Engineer: The starting design is a nanobody against an HTH lysR-type domain-containing protein from Pararhodobacter oceanensis.

Target: MNDAQRDYDIARLRTFVAIVKTGDLQAAAEQLKTSHAQVSVRLRSLEDHWGVELFKRTPSGMILTAAGAALLPKARAILAESNPNPIRKRHDPGG

Starting nanobody: QVQLQESGGGLVQAGGSLRLSCAASGNIVSTYRMGWYRQAPGKEREFVAAIGYNGSTNYADSVKGRFTISRDNAKNTVYLQMNSLKPEDTAVYYCASGAGVYWGQGTQVTVSS

The predicted pose of the binder on its target:
């Protein structure tokens, strides 16, 4: 995997995690300092890649599907490895 | 793994008030959307209220004007003030974070006529 592809993969995973935290595409876009359209494109790209829906859209916001819940710990682990932040160790029992 | 713990449920007469609390074991209340859901016997779980990371609030039509969601970031706790309670508010109330990534075990609210 080249650096450009890795950076794109990381951006998509960061977008996924932002939607998980905020529950809303527009709020995720604001947190990521990008457009709603870009958040939507990145989410759709992830869903196409995995062949599953990661969120259910509801009138009150986004709700994680079972597939999305399964992706979340993997996404966090990948993001933690690409950013060696000493705040959390790899062995912490957070799942 | 973040744990959410609800408290403050109980038995109350119609027209009364209760305040629910949701304490989080991780420091997430300031950065996650936090919400309340409820499930009555024989019914599907339904949305009640949410507060976004920026403080914006959203309510189900059935509770607007009667319920107020708030948070205390220093205590990592979210509250649901429930006023003018009706028997139809009887349910187990669940706290949830983000897009439903963390859920509490629930607290029972029973409103008698």

Numbering is sequential along each chain, not by an antibody scheme. How does it sit?

Analyst: CDR1 and CDR2 lie against the target's helix end and loop around K21 to G23, with framework F47 on target S60. CDR3 reaches target V20, the strand residues I63 and L64, and helical L72 and R76. All structures and binding effects here are computed estimates, untested by experiment.

Engineer: The first trial is R33H in CDR1. The arginine pairs backbones with target K21, rests on T22 and G23, and hydrogen-bonds to the S60 backbone. Is the variant predicted to bind better?

Analyst: No, predicted worse, with no reliable placement. A short, rigid ring may be unable to reach the S60 backbone.

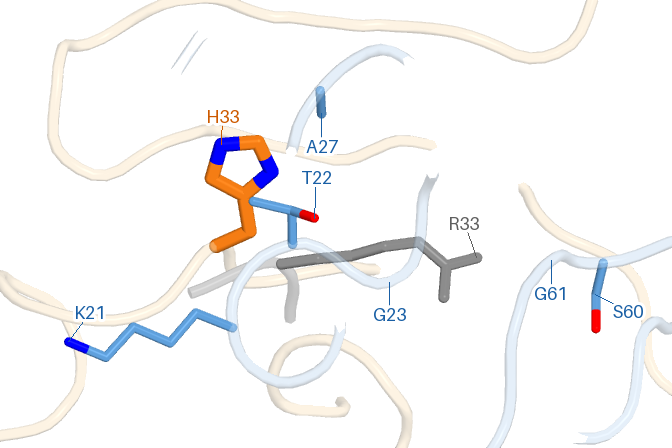
R33H near target K21, T22, G23 and S60, with the old side chain gray, the new one orange and target residues blue. These views use one predicted model apiece and draw its polar contacts as dashes; the text follows the consensus of the predictions, so the two can differ.

Engineer: CDR3's G98 only grazes target V20, K21 and G23. Does G98E weaken binding?

Analyst: Yes, it is predicted to be much weaker, and the complex is poorly defined. There may be no room for a side chain here.

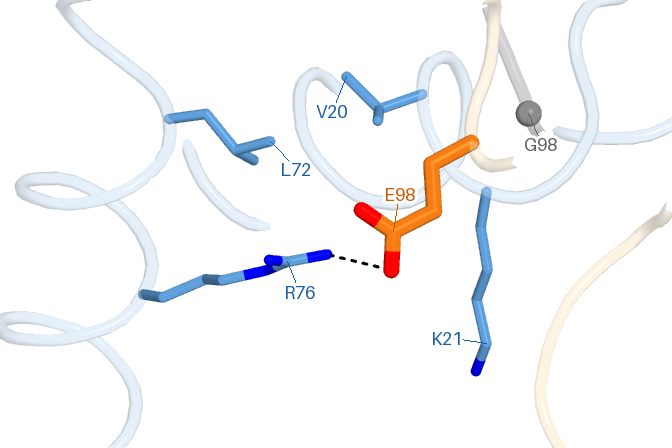
G98E with target V20, K21, L72 and R76.

Engineer: R33N+G52R replaces that same arginine and a CDR2 glycine with no steady target contact. Does binding rise?

Analyst: Yes, predicted binding rises. N33 pairs backbones with target T22, hydrogen-bonds to the G23 backbone and touches D24, while R52 forms a salt bridge with D24. Binder Y32, A50 and Y53 gain packing on target T22, S60 and D24, respectively. Either mutation could be responsible, and both enter the baseline.

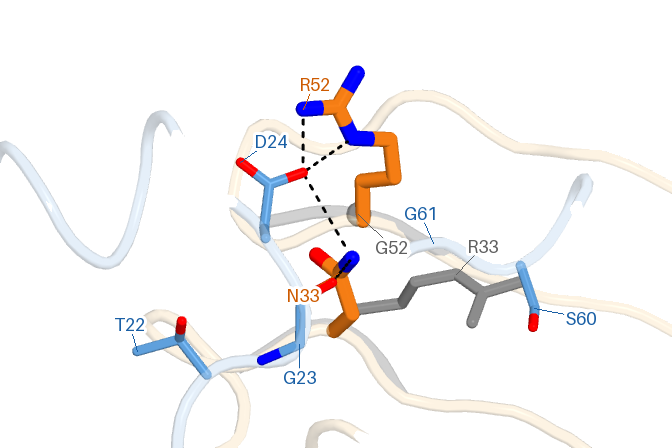
R33N+G52R near target T22, G23, D24 and S60, with the old binder laid onto the new pose.

Engineer: CDR3's A99 makes backbone hydrogen bonds with target V20 and L64 and nestles against V20, F55 and I63. Is the A99G variant a weaker or stronger partner?

Analyst: Much weaker, the prediction suggests, with no dependable pose. Glycine removes a methyl from a hydrophobic patch and loosens the loop, which this baseline may not tolerate.

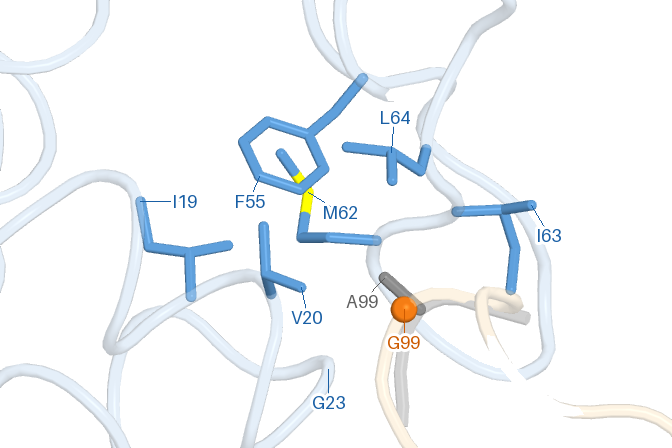
A99G among target V20, F55, I63 and L64.

Engineer: Rate Y32M+R52N. CDR1's Y32 lies against target K21 and T22, and R52 has its salt bridge to D24.

Analyst: Most likely harmful to predicted binding. M32 keeps the packing, but the shorter, neutral N52 makes no lasting contact. Losing the salt bridge is a plausible cause, though neither mutation is isolated.

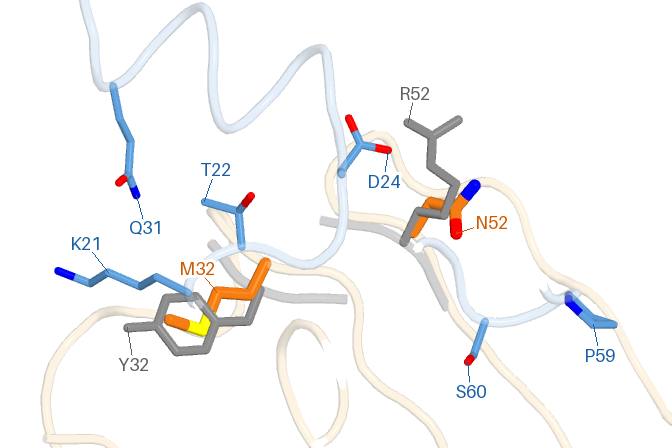
Y32M+R52N with target K21, T22, D24 and P59.

Engineer: CDR2's N58 touches target P59 and hydrogen-bonds to its backbone. Is N58A predicted to be the better binder?

Analyst: Yes, predicted better. A58 still rests on the proline, and binder R52 now supplies the hydrogen bond to its backbone. The smaller residue may make room for the arginine. N58A joins the baseline.

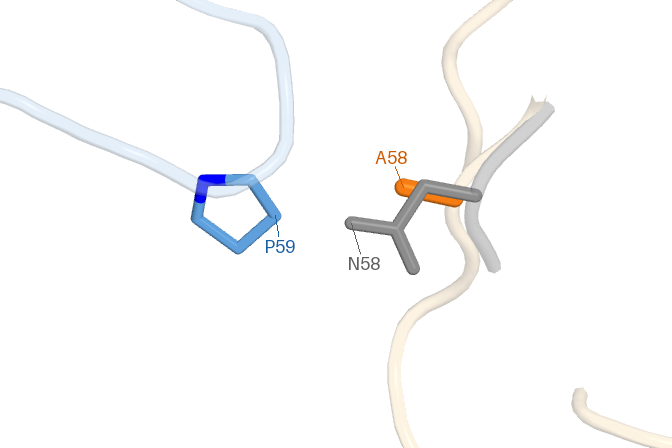
N58A beside target P59.

Engineer: G98 now brushes target V20 through G23, plus M62 and I63. Does G98A make a weaker binder?

Analyst: Yes, far weaker in the prediction, without a convincing pose. Since even a methyl is costly, the position probably needs glycine's tiny size or backbone freedom.

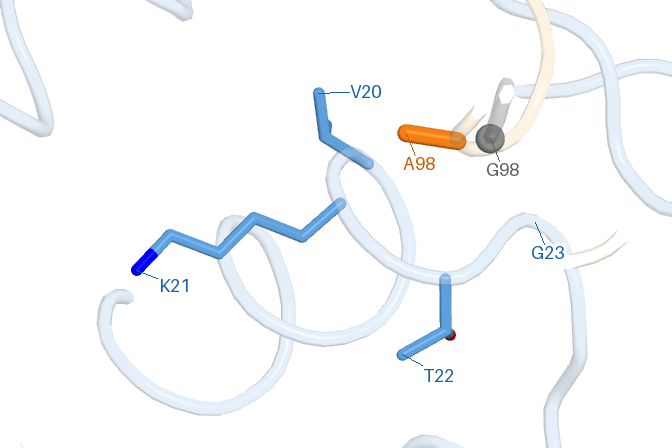
G98A near target V20 through G23, with the variant laid onto the earlier design's pose.

Engineer: N33 pairs backbones with target T22 and now hydrogen-bonds to the backbones of G23 and S60. Does binding rise after N33S?

Analyst: No, predicted binding falls sharply. S33 keeps only the T22 pairing. Binder V101 also loses its packing on target L72, and Y102 its bond to R76. Serine is probably too short to bridge the two target loops.

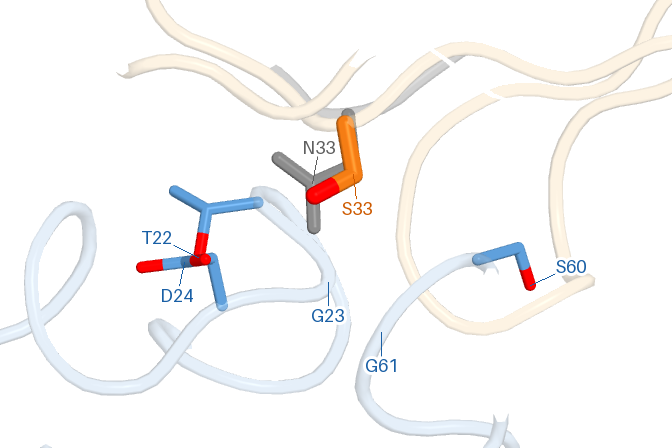
N33S with target T22, G23, D24 and S60.

Engineer: Y32D+G98D replaces the tyrosine on target K21 and T22 and the glycine skimming V20 through G23. Weaker or stronger?

Analyst: Much weaker, it appears from the modeling, and no pose is trustworthy. The other G98 mutations suggest that G98D could suffice, so this says little about Y32D.

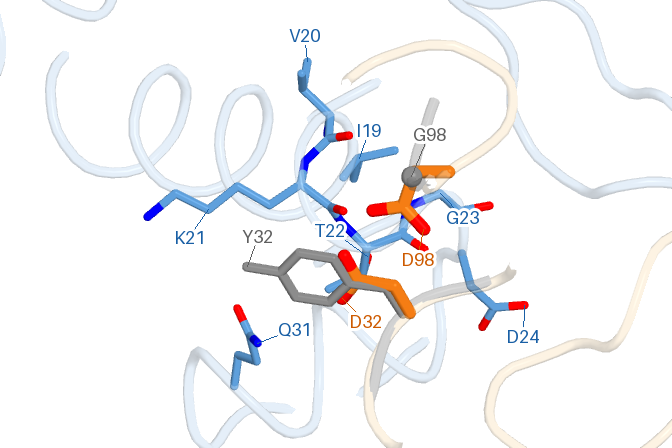
Y32D+G98D near target V20, K21, T22 and G23, with the variant laid onto the earlier design's pose.

Engineer: Rate Y32N, again replacing the ring against target K21 and T22.

Analyst: Beneficial, most likely, for predicted binding. N32 keeps that packing and adds a hydrogen bond to the K21 backbone. A compact amide seems suited to the carbonyls typically exposed at a helix end. The baseline takes on Y32N.

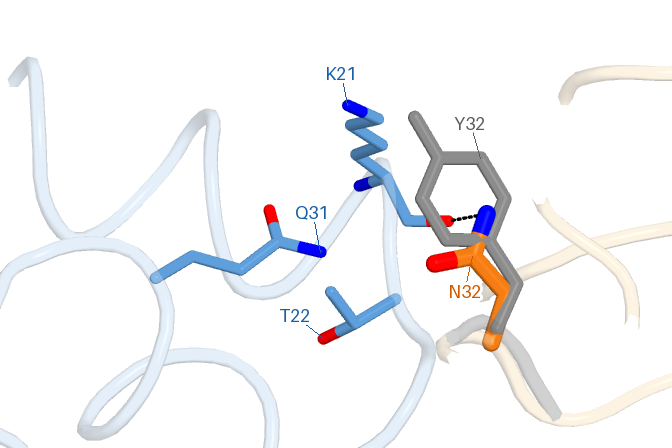
Y32N with target K21, T22 and Q31.

Engineer: In A50G+A99G, CDR2's A50 starts against target S60, and A99 against V20, F55 and I63. Is this predicted to bind better?

Analyst: No, predicted worse. G50 hardly reaches S60, and G99 keeps its backbone bonds but loses the packing. Binder R52 trades its bond to target P59 for a salt bridge with D24, which N33 also touches and hydrogen-bonds to. Those gains apparently fail to offset the losses.

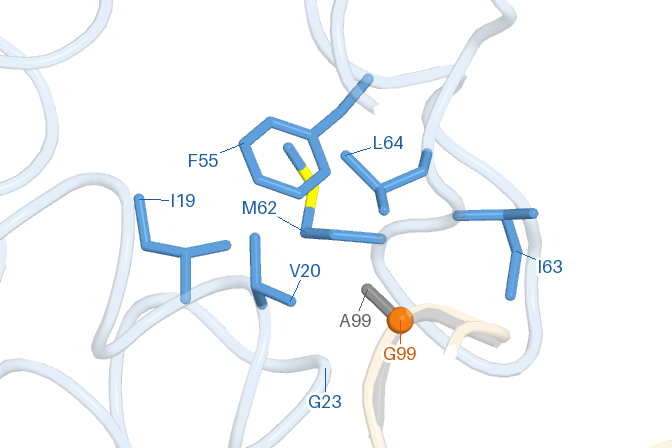
The A99G site of A50G+A99G, with target V20, F55, I63 and L64.

Engineer: A58 rests on target P59. Does A58R weaken binding?

Analyst: Yes, it is predicted weaker. R58 still touches P59, and binder N33 gains contact with target D24, so the contacts offer no clear explanation. A long, positive side chain near binder R52 may be unfavorable.

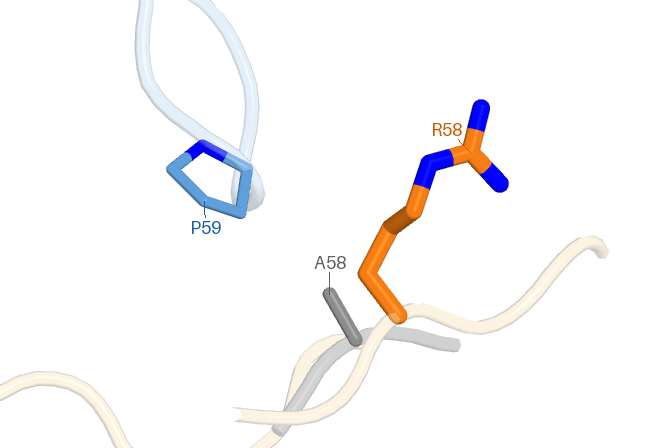
A58R beside target P59.

Engineer: N32H+N33T changes both CDR1 asparagines. N32 touches target K21 and T22 and bonds to the K21 backbone, while N33 bonds to the T22, G23 and S60 backbones. Does binding rise?

Analyst: No, the prediction shows a large fall. H32 keeps its K21 contacts but leaves T22, and T33 retains only the T22 pairing, although binder Y53 gains packing and a hydrogen bond with target E30. The resemblance to N33S points toward position 33, without clearing H32.

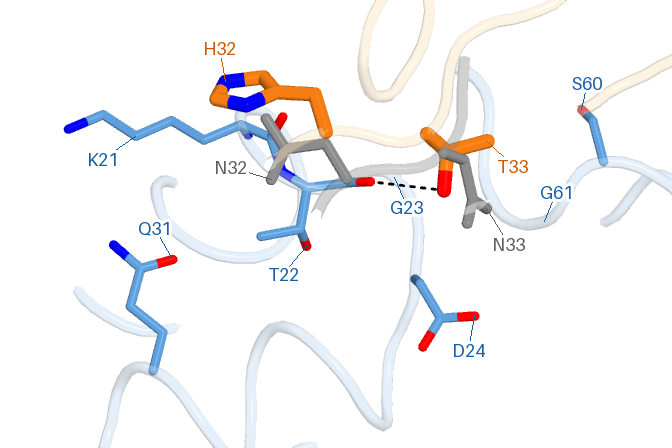
N32H+N33T with target K21, T22, G23 and S60.

Engineer: Take A99G alone on the present baseline, where the alanine still sits against target V20, F55 and I63. Weaker or stronger?

Analyst: Apparently neither, as predicted binding is comparable. G99 loses the packing but keeps its backbone bonds to target V20 and L64, and binder N33 picks up contact with D24. Perhaps N58A and Y32N make the methyl dispensable. This also implicates A50G, alone or in combination, in the earlier double mutant's decline. The baseline keeps A99.

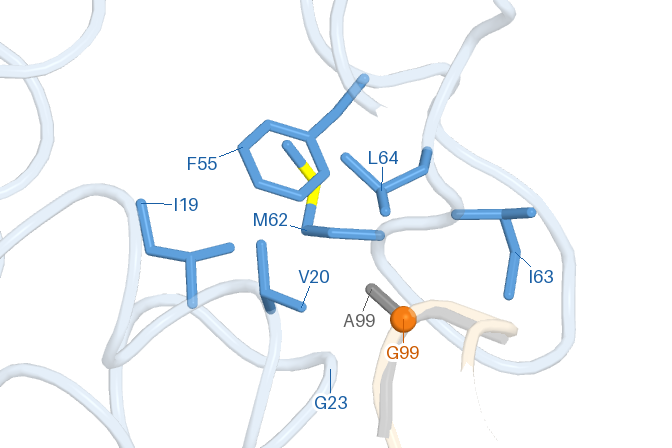
A99G among target V20, F55, I63 and L64.

Engineer: Rate S97D, at a CDR3 serine that only just meets target K21.

Analyst: Most likely very harmful to predicted binding, with no credible pose. A nearby lysine does not guarantee a salt bridge, and the carboxylate may instead be buried or disturb the loop.

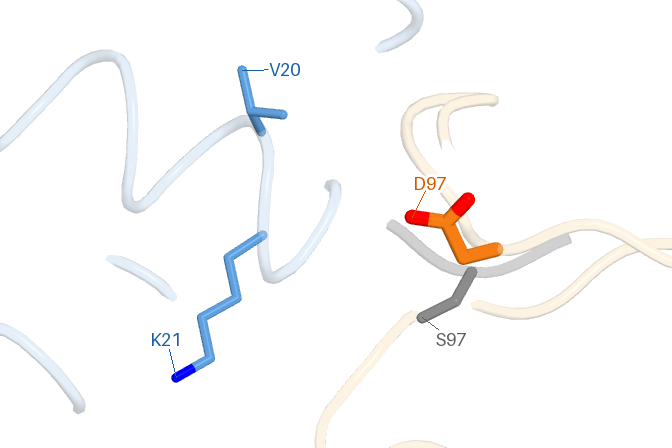
S97D near target V20 and K21.

Engineer: CDR2's Y53 lies across target D24, Q26 and A27. Is Y53N predicted to be the better binder?

Analyst: No, predicted worse. N53 only skims D24 and A27, probably because it lacks the ring's breadth to cover the start of this helix.

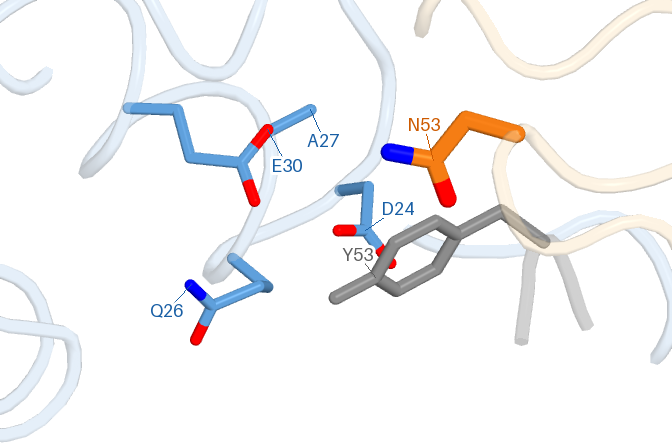
Y53N with target D24, Q26, A27 and E30.

Engineer: Which design comes out best overall?

Analyst: The one carrying Y32N+R33N+G52R+N58A. It is predicted to bind far better than the start, with moderate confidence in its interface.

Final nanobody: QVQLQESGGGLVQAGGSLRLSCAASGNIVSTNNMGWYRQAPGKEREFVAAIRYNGSTAYADSVKGRFTISRDNAKNTVYLQMNSLKPEDTAVYYCASGAGVYWGQGTQVTVSS

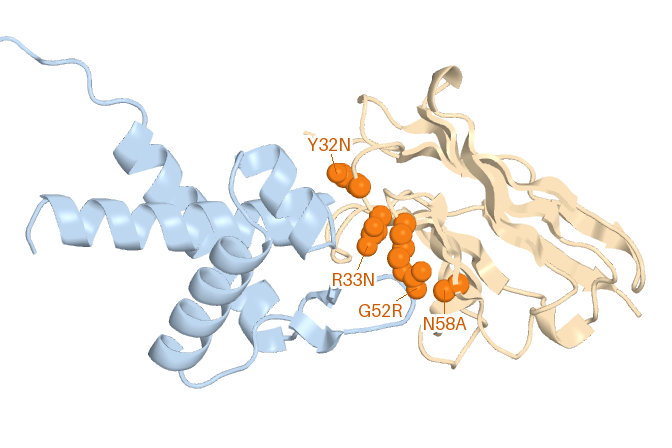
The final complex, with the target pale blue, the binder pale orange and side chains that differ from the start as orange spheres.

Engineer: What does this target want from a binder?

Analyst: The predictions favor hydrogen bonds to its exposed backbone. Asparagines at binder positions 32 and 33 engage target K21 through G23 and S60, and arginine at 52 reaches target P59 or D24. Small alanines at binder 50 and 58 suit the target's P59 and S60 loop, alongside framework Y37 and F47, while binder 53 prefers a broad ring.

In CDR3, position 99 anchors to the backbones of target V20 and L64, with alanine the safer choice across baselines. Binder V101 covers hydrophobic target V20, L64 and L72, and Y102 bonds to target R76. On the binder, the predictions argue against any side chain at 98, aspartate at 97, arginine at 58, and histidine or a short hydroxyl side chain at 33.